Side-chain swaps in a nanobody against ribosomal protein eL38

Target, large ribosomal subunit protein eL38: MQGGMGTRPPRIEEIKDFLLTARRKDAKSVKIKKNKDNVKFKVRCSRYLYTLVITDKEKAEKLKQSLPPGIGGCGSPGSGGGGGR

Starting nanobody, numbered sequentially along the chain: QVQLVESGGGLVQAGGSLRLSCAASGRTSSTKEMGWFRQAPGKEREFVAAIYLLLGVKYYADSVKGRFTISRDNAKNTVYLQMNSLKPEDTAVYYCAADDDNRGGYDPSNYNYWGQGTQVTVSS

This is the structural model for those sequences.
Amino acid sequence: MQGGMGTRPPRIEEIKDFLLTARRKDAKSVKIKKNKDNVKFKVRCSRYLYTLVITDKEKAEKLKQSLPPGIGGCGSPGSGGGGGR
Amino acid sequence: QVQLVESGGGLVQAGGSLRLSCAASGRTSSTKEMGWFRQAPGKEREFVAAIYLLLGVKYYADSVKGRFTISRDNAKNTVYLQMNSLKPEDTAVYYCAADDDNRGGYDPSNYNYWGQGTQVTVSS
């Protein structure tokens, strides 16, 4: 890793900031992992992988439906789906 | 097709308040995000505020945060911008915008539909 990748990846605390990050022109993909107690959304951009953790399953589903077009992702373990679903 | 009509603009003294309305009509069920932009003479159109309709999540430009509030009346397909503590620098034509493909955000080129605008003038 080059170009200032020696710092911790930025954490995203709010859904609005995640959506704005996922809409960046350098956003490449979103990964969604459903865990027992939460759902994690990760957006890969050119420099960082940004993570949002959501405990409300209904809000997580709505966030999945609010992602920009053409941004793919992998499903979480045990859920079988994500991203383009 | 979505049509957007703004209203509520006018002349107000600094420190005053105005409430803008944006009524949406047509195929509004496909709308994902609605927002407000403004353009002062000789300047670029700039982001003011927006709401993600499915999640109800709101966000604001730093220059208006704490003074302006975006809200929505789902029953009327209407979005509002409550503008408090107005300053002369807020003088602009205010445009309602809508996005039907989740590309909205701060960039006006990402919004598919626009109103004709409503003038807000804040006198000192």

All structures and binding outcomes described here were computed, not measured.

Step 1. Asn102→Val, in the nanobody's CDR3, was expected to reduce affinity. The asparagine had hydrogen-bonded to the backbone of target Gln65 and Leu67, where a helix gives way to a loop, and had rested against Ser66 and Leu67. Its own backbone bonded to target Arg23. With valine the complex could not be modelled reliably, plausibly because a nonpolar side chain offers nothing to exposed peptide groups. The starting design remained the baseline.

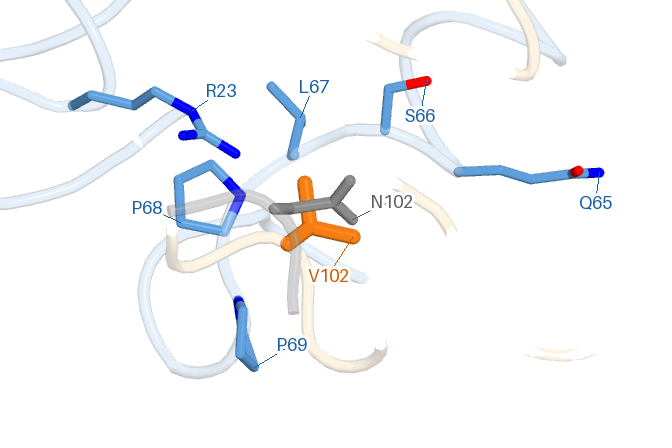
Asn102→Val near target Arg23 and Gln65 to Pro69, with the old side chain in gray, the new one in orange and the target's residues in blue. The close-ups each come from a single predicted structure, whose polar contacts are dashed; the text goes by what most predictions agree on, which may be fewer bonds.

Step 2. Asn102→Arg was expected to hurt binding, and was set aside. The nanobody's position on the target became uncertain. Arginine can donate hydrogen bonds, but it was probably too long to reproduce asparagine's close approach to the target backbone, and it brought positive charge near target Arg23.

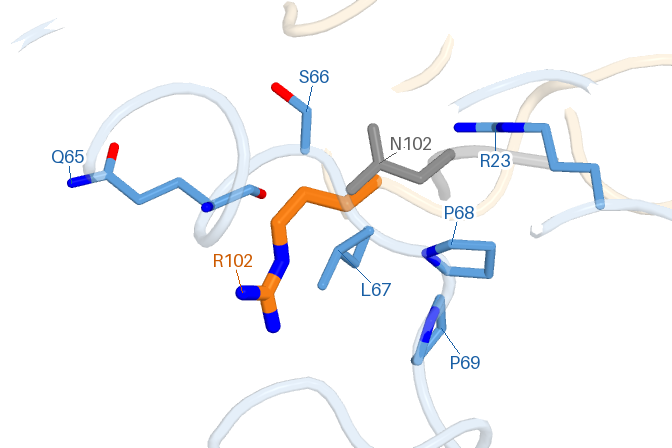
Asn102→Arg beside target Arg23, Gln65, Ser66 and Leu67.

Step 3. With Asn102→His, the nanobody was expected to be a weaker binder. Histidine can both donate and accept hydrogen bonds, as asparagine can, yet no dependable binding geometry emerged. Its ring may have held those groups in the wrong places for target Gln65 and Leu67. Asparagine stayed.

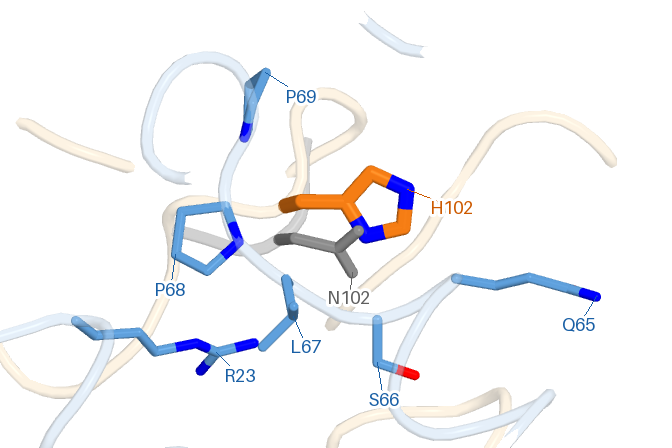
Asn102→His with target Arg23 and the stretch from Gln65 to Pro69.

Step 4. Lys58→Gln, in CDR2, was expected to enhance affinity, and the variant became the baseline. Both lysine and glutamine only grazed target Lys16, while nearby the nanobody's Leu55 gained a contact with target Ile15. Removing a positive charge near a surface rich in lysine and arginine may have eased repulsion, though the direct contacts at position 58 did not explain the gain.

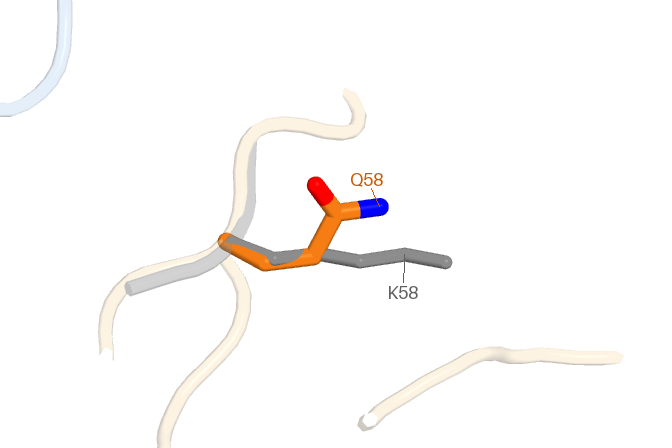
Lys58→Gln, with no target residue close enough to be drawn.

Step 5. Asn102→Thr was expected to hurt badly against the new baseline, and was dropped. No clear arrangement of the complex was found. Threonine is small and polar, but it branches close to the main chain, and its hydroxyl probably could not replace the amide that reached the backbone of target Gln65 and Leu67.

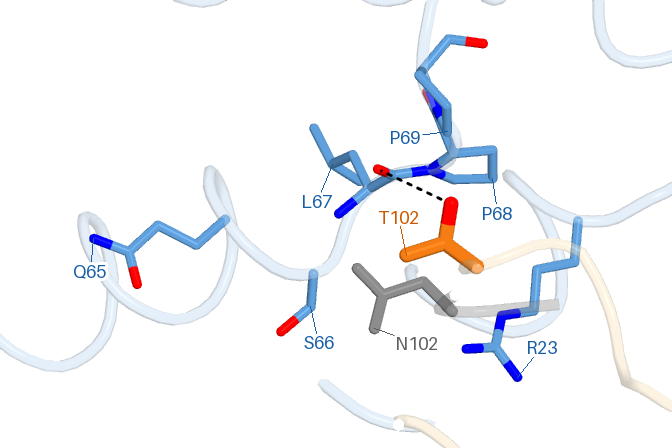
Asn102→Thr near target Arg23, Gln65, Ser66 and Leu67.

Step 6. Asp100→Ser, in CDR3, was expected to leave affinity about the same. Neither residue made a persistent contact with the target, which suggested that this acid contributed little despite the target's positive charge. The baseline kept its aspartate.

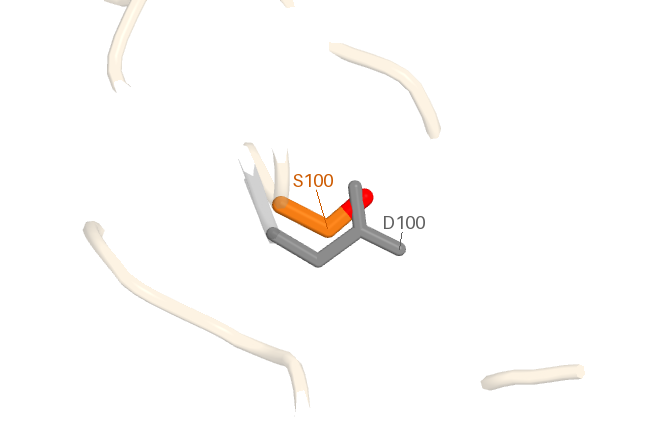
Asp100→Ser, with no target residue within drawing range.

Step 7. Asn102→Phe was expected to give a weaker binder. This time the complex could be modelled, with the ring lying against target Leu19, Ala22, Arg23, Leu67 and Pro68, but the hydrogen bonds of position 102 were gone.

The neighbours shifted too. The nanobody's Tyr52 gave up its hydrogen bond to target Arg23, instead touching Ser66 and bonding to its backbone, and the nanobody's Val57 reached target Leu19. Its Leu55 and Arg103 lost their contacts with target Ile15 and Pro69, respectively. The new nonpolar contact apparently did not repay these losses, and the swap was not kept.

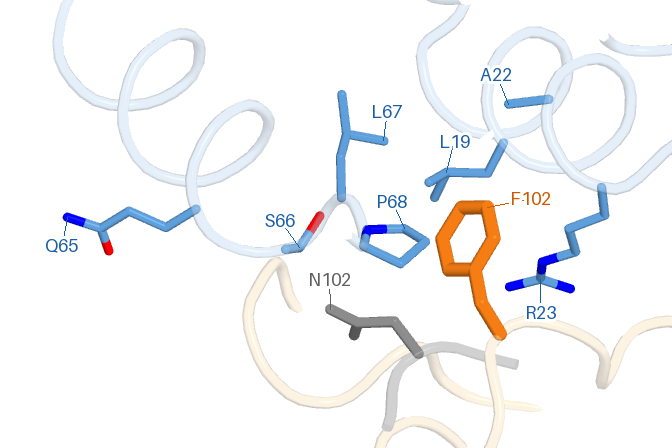
Asn102→Phe among target Leu19, Ala22, Arg23, Leu67 and Pro68.

Step 8. For Gly105→Arg, in CDR3, a large drop in affinity was expected. The glycine had lain just within reach of target Leu20 and Arg23, and the variant could not be placed with confidence. A long cationic side chain may have crowded that helix and repelled Arg23, or the loop may have needed glycine's backbone freedom. Glycine was retained.

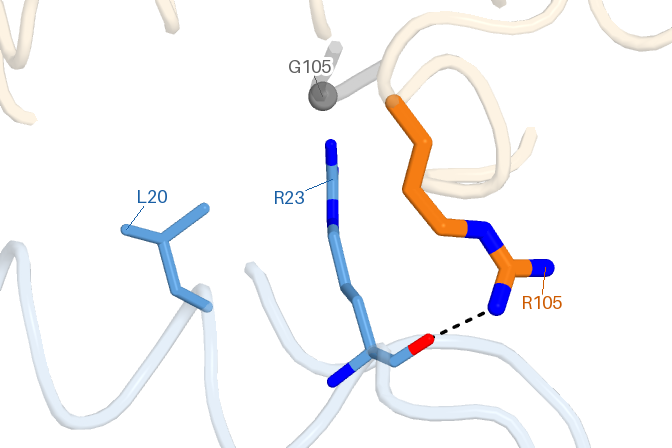
Gly105→Arg next to target Leu20 and Arg23.

Step 9. Asn102→Asp was expected to reduce affinity sharply, and was discarded. The model gave no trustworthy picture of the interface. Aspartate has nearly asparagine's shape, but its side chain cannot donate a hydrogen bond and would be repelled by backbone carbonyls. That suggested the amide NH2 was what suited target Gln65 and Leu67, and that a negative charge near Arg23 was no substitute.

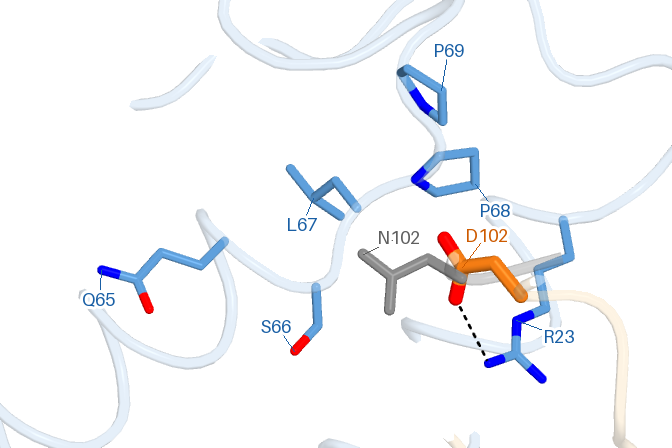
Asn102→Asp with target Arg23 and Gln65 to Pro69.

Step 10. Asn102→Val, now made on the baseline carrying Gln58, was expected to give a much weaker binder. As in step 1, a defined complex with asparagine's hydrogen bonds gave way to an uncertain one. The change at position 58 had not made valine acceptable, and the baseline stood.

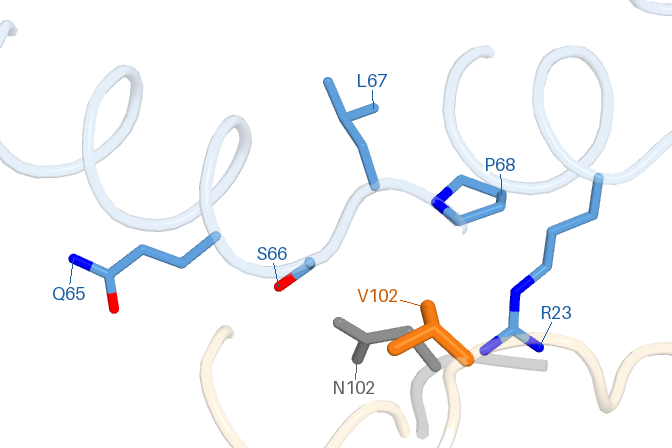
Asn102→Val beside target Arg23 and Gln65 to Pro68.

Step 11. Glu33→Trp, in CDR1, was expected to hurt binding severely. The glutamate had formed a salt bridge with target Arg23, and the tryptophan variant had no well-defined position on the target. Losing the countercharge was a likely cause, although this swap could not separate that from the cost of fitting a bulky indole. Glutamate stayed.

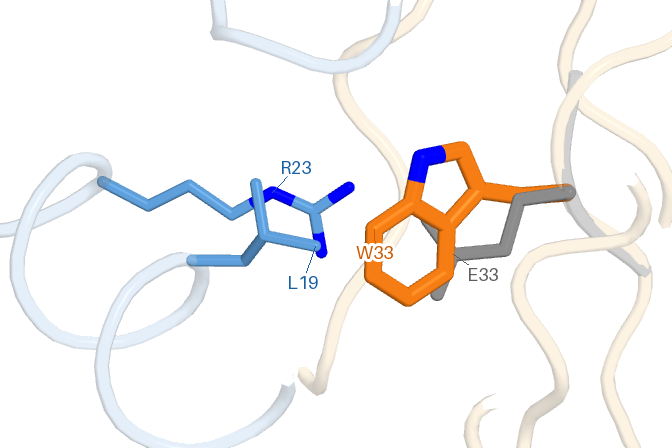
Arg23 and Leu19 of the target beside Glu33→Trp, with the variant laid onto the earlier design's pose.

Step 12. Arg103→Trp, in CDR3, was expected to reduce affinity greatly, and was not carried forward. The arginine had leaned against Pro69 in the target's loop. Aromatic rings often stack well on proline, but here the predicted complex became unreliable, perhaps because a rigid indole could not fit where the flexible arginine had.

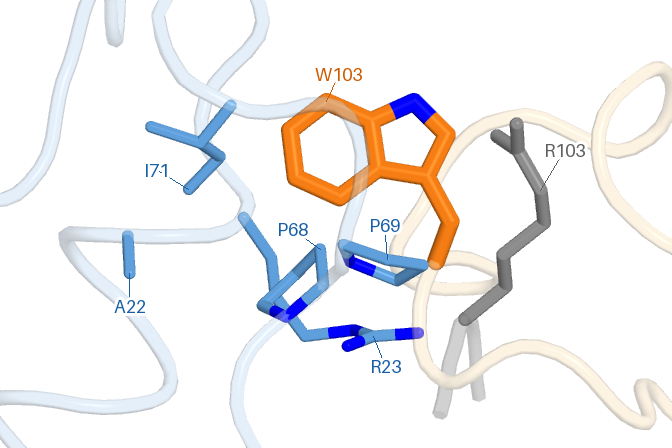
Arg103→Trp near target Ala22, Arg23, Pro68, Pro69 and Ile71.

Step 13. Tyr106→Glu, also in CDR3, was expected to hurt. The tyrosine had covered Leu20 on the target helix that carries Arg23, and with glutamate the docking was left unresolved. An acid might seem suited to a basic target, but the local partner was a leucine, which probably favored a ring over a carboxylate. The baseline was unchanged.

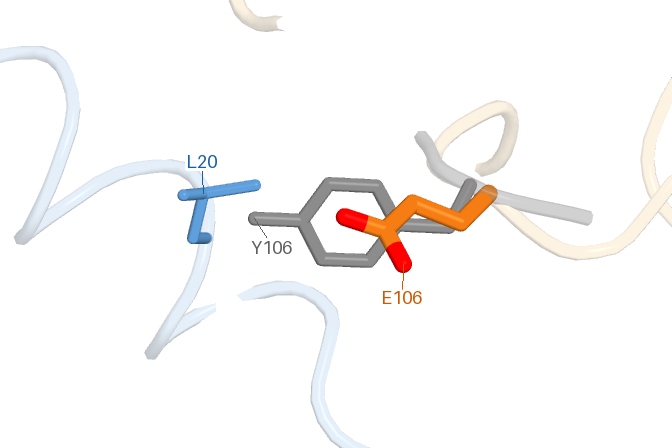
Tyr106→Glu beside target Leu20.

Step 14. Tyr59→Phe, in CDR2, was expected to make a weaker binder. In the baseline the tyrosine touched target Lys16 and Leu20 and hydrogen-bonded to Arg23. Phenylalanine kept only the Leu20 contact. Since the two residues differ by just a hydroxyl, that group appeared to be useful, probably both bonding to Arg23 and positioning the ring. Tyrosine was kept.

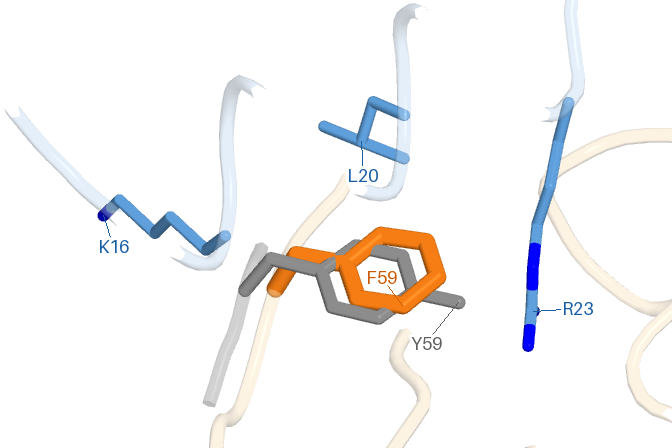
Tyr59→Phe with target Lys16, Leu20 and Arg23.

Step 15. Lower affinity was expected for Tyr59→Met, which was set aside. Methionine also reached target Leu20 while losing the Lys16 contact and the bond to Arg23, and the nanobody's Leu55 slipped off target Ile15. Together with step 14, this suggested that nonpolar contact with Leu20 was only part of tyrosine's contribution.

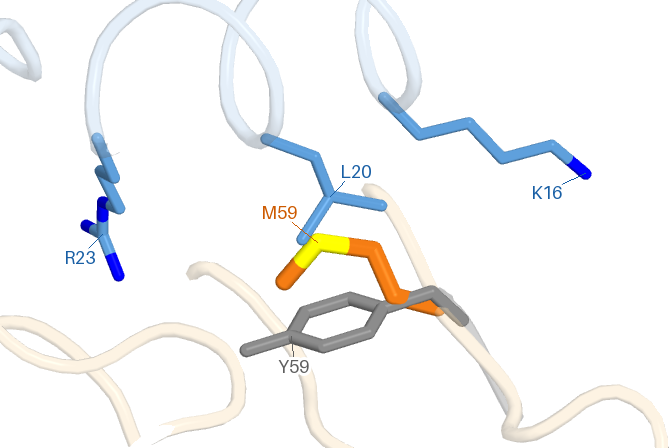
Tyr59→Met near target Lys16, Leu20 and Arg23.

Step 16. Arg103→Tyr was expected to hurt greatly, so arginine remained. Where the baseline had a defined contact with target Pro69, the variant gave no credible arrangement. A smaller, more polar ring thus did not avoid the trouble seen with tryptophan.

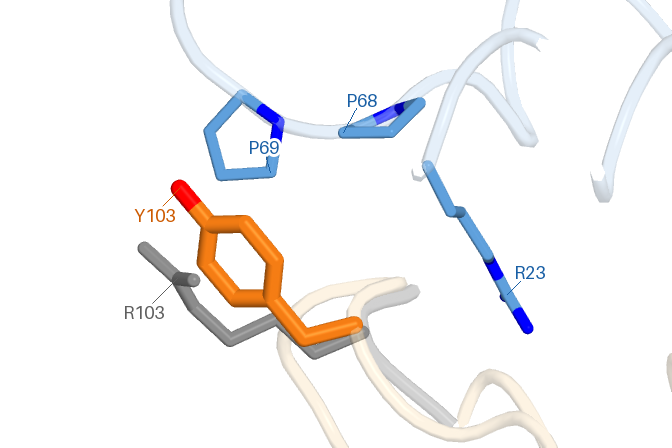
Arg103→Tyr beside target Arg23, Pro68 and Pro69.

Step 17. With Arg103→Gly, a far weaker binder was expected, and the swap was dropped. Glycine had no side chain to offer target Pro69, and again the complex was poorly determined. Excess bulk therefore could not account for every result at this position. Arginine's long, flexible chain may have both met the proline and supported the CDR3 conformation, but the single contact did not fully explain such sensitivity.

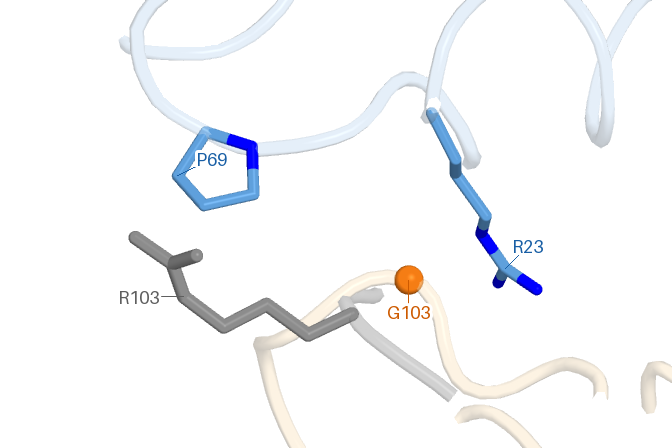
Arg103→Gly with target Arg23 and Pro69, the variant laid onto the earlier design's pose.

Step 18. Tyr52→Phe, in CDR2, was expected to enhance affinity greatly, and the variant became the baseline. The ring stayed against target Leu19 and Arg23, while the tyrosine's hydrogen bond to Arg23 disappeared. No new contact accounted for the gain. Possibly the hydroxyl cost more to strip of water than its bond returned, since Arg23 still had the nanobody's Glu33, Tyr59 and Asn102 backbone as partners. The same chemical change had been expected to hurt at position 59, so the value of a hydroxyl depended on its surroundings.

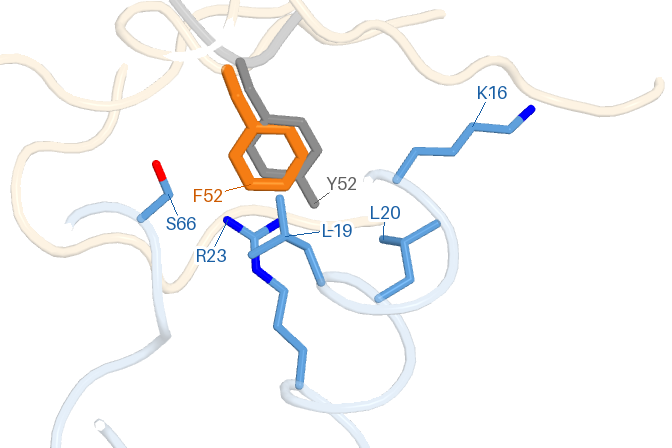
Tyr52→Phe among target Lys16, Leu19, Leu20, Arg23 and Ser66.

The best design carried Lys58→Gln and Tyr52→Phe. It was expected to be a much stronger binder than the starting nanobody, and its interface was predicted with moderate confidence.

Final nanobody: QVQLVESGGGLVQAGGSLRLSCAASGRTSSTKEMGWFRQAPGKEREFVAAIFLLLGVQYYADSVKGRFTISRDNAKNTVYLQMNSLKPEDTAVYYCAADDDNRGGYDPSNYNYWGQGTQVTVSS

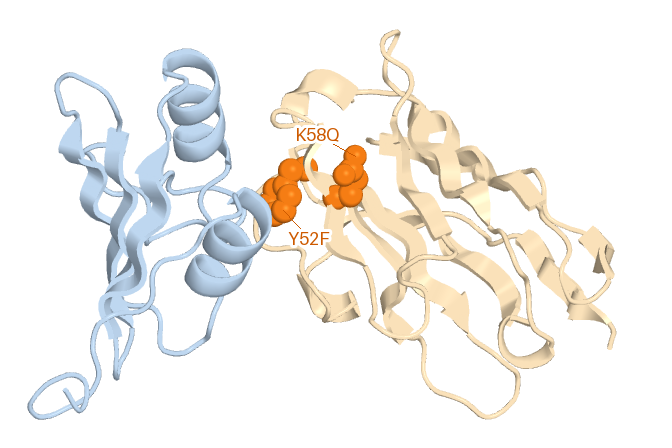
The whole final complex, with the target in pale blue, the nanobody in pale orange and the changed side chains, Phe52 and Gln58, as orange spheres.

Overall, the predictions favored a binder organized around target Arg23, with an acid at nanobody position 33 for the salt bridge, a tyrosine hydroxyl at 59 and the backbone of 102 as its polar partners. Around these they favored aromatic cover for the target's leucines: phenylalanine at 52 against Leu19, and tyrosines at 59 and 106 against Leu20. The nanobody's Leu54, Leu55 and Val57 added contact with target Ile15, Lys16, Lys62, Leu63 and Gln65, though they were never varied.

Where the target's helix ends at Gln65 to Leu67, the predictions preferred the short amide of asparagine at 102 to every replacement tried, and beside Pro69 they preferred arginine at 103. At the periphery, neutral glutamine was favored over lysine at 58, glycine over arginine at 105, and serine made little difference at 100. The changes they argued against were disturbing the Asn102–Arg103 pair, trading Glu33 for a bulky ring, putting an acid against target Leu20, and removing the hydroxyl at 59 or restoring the one at 52.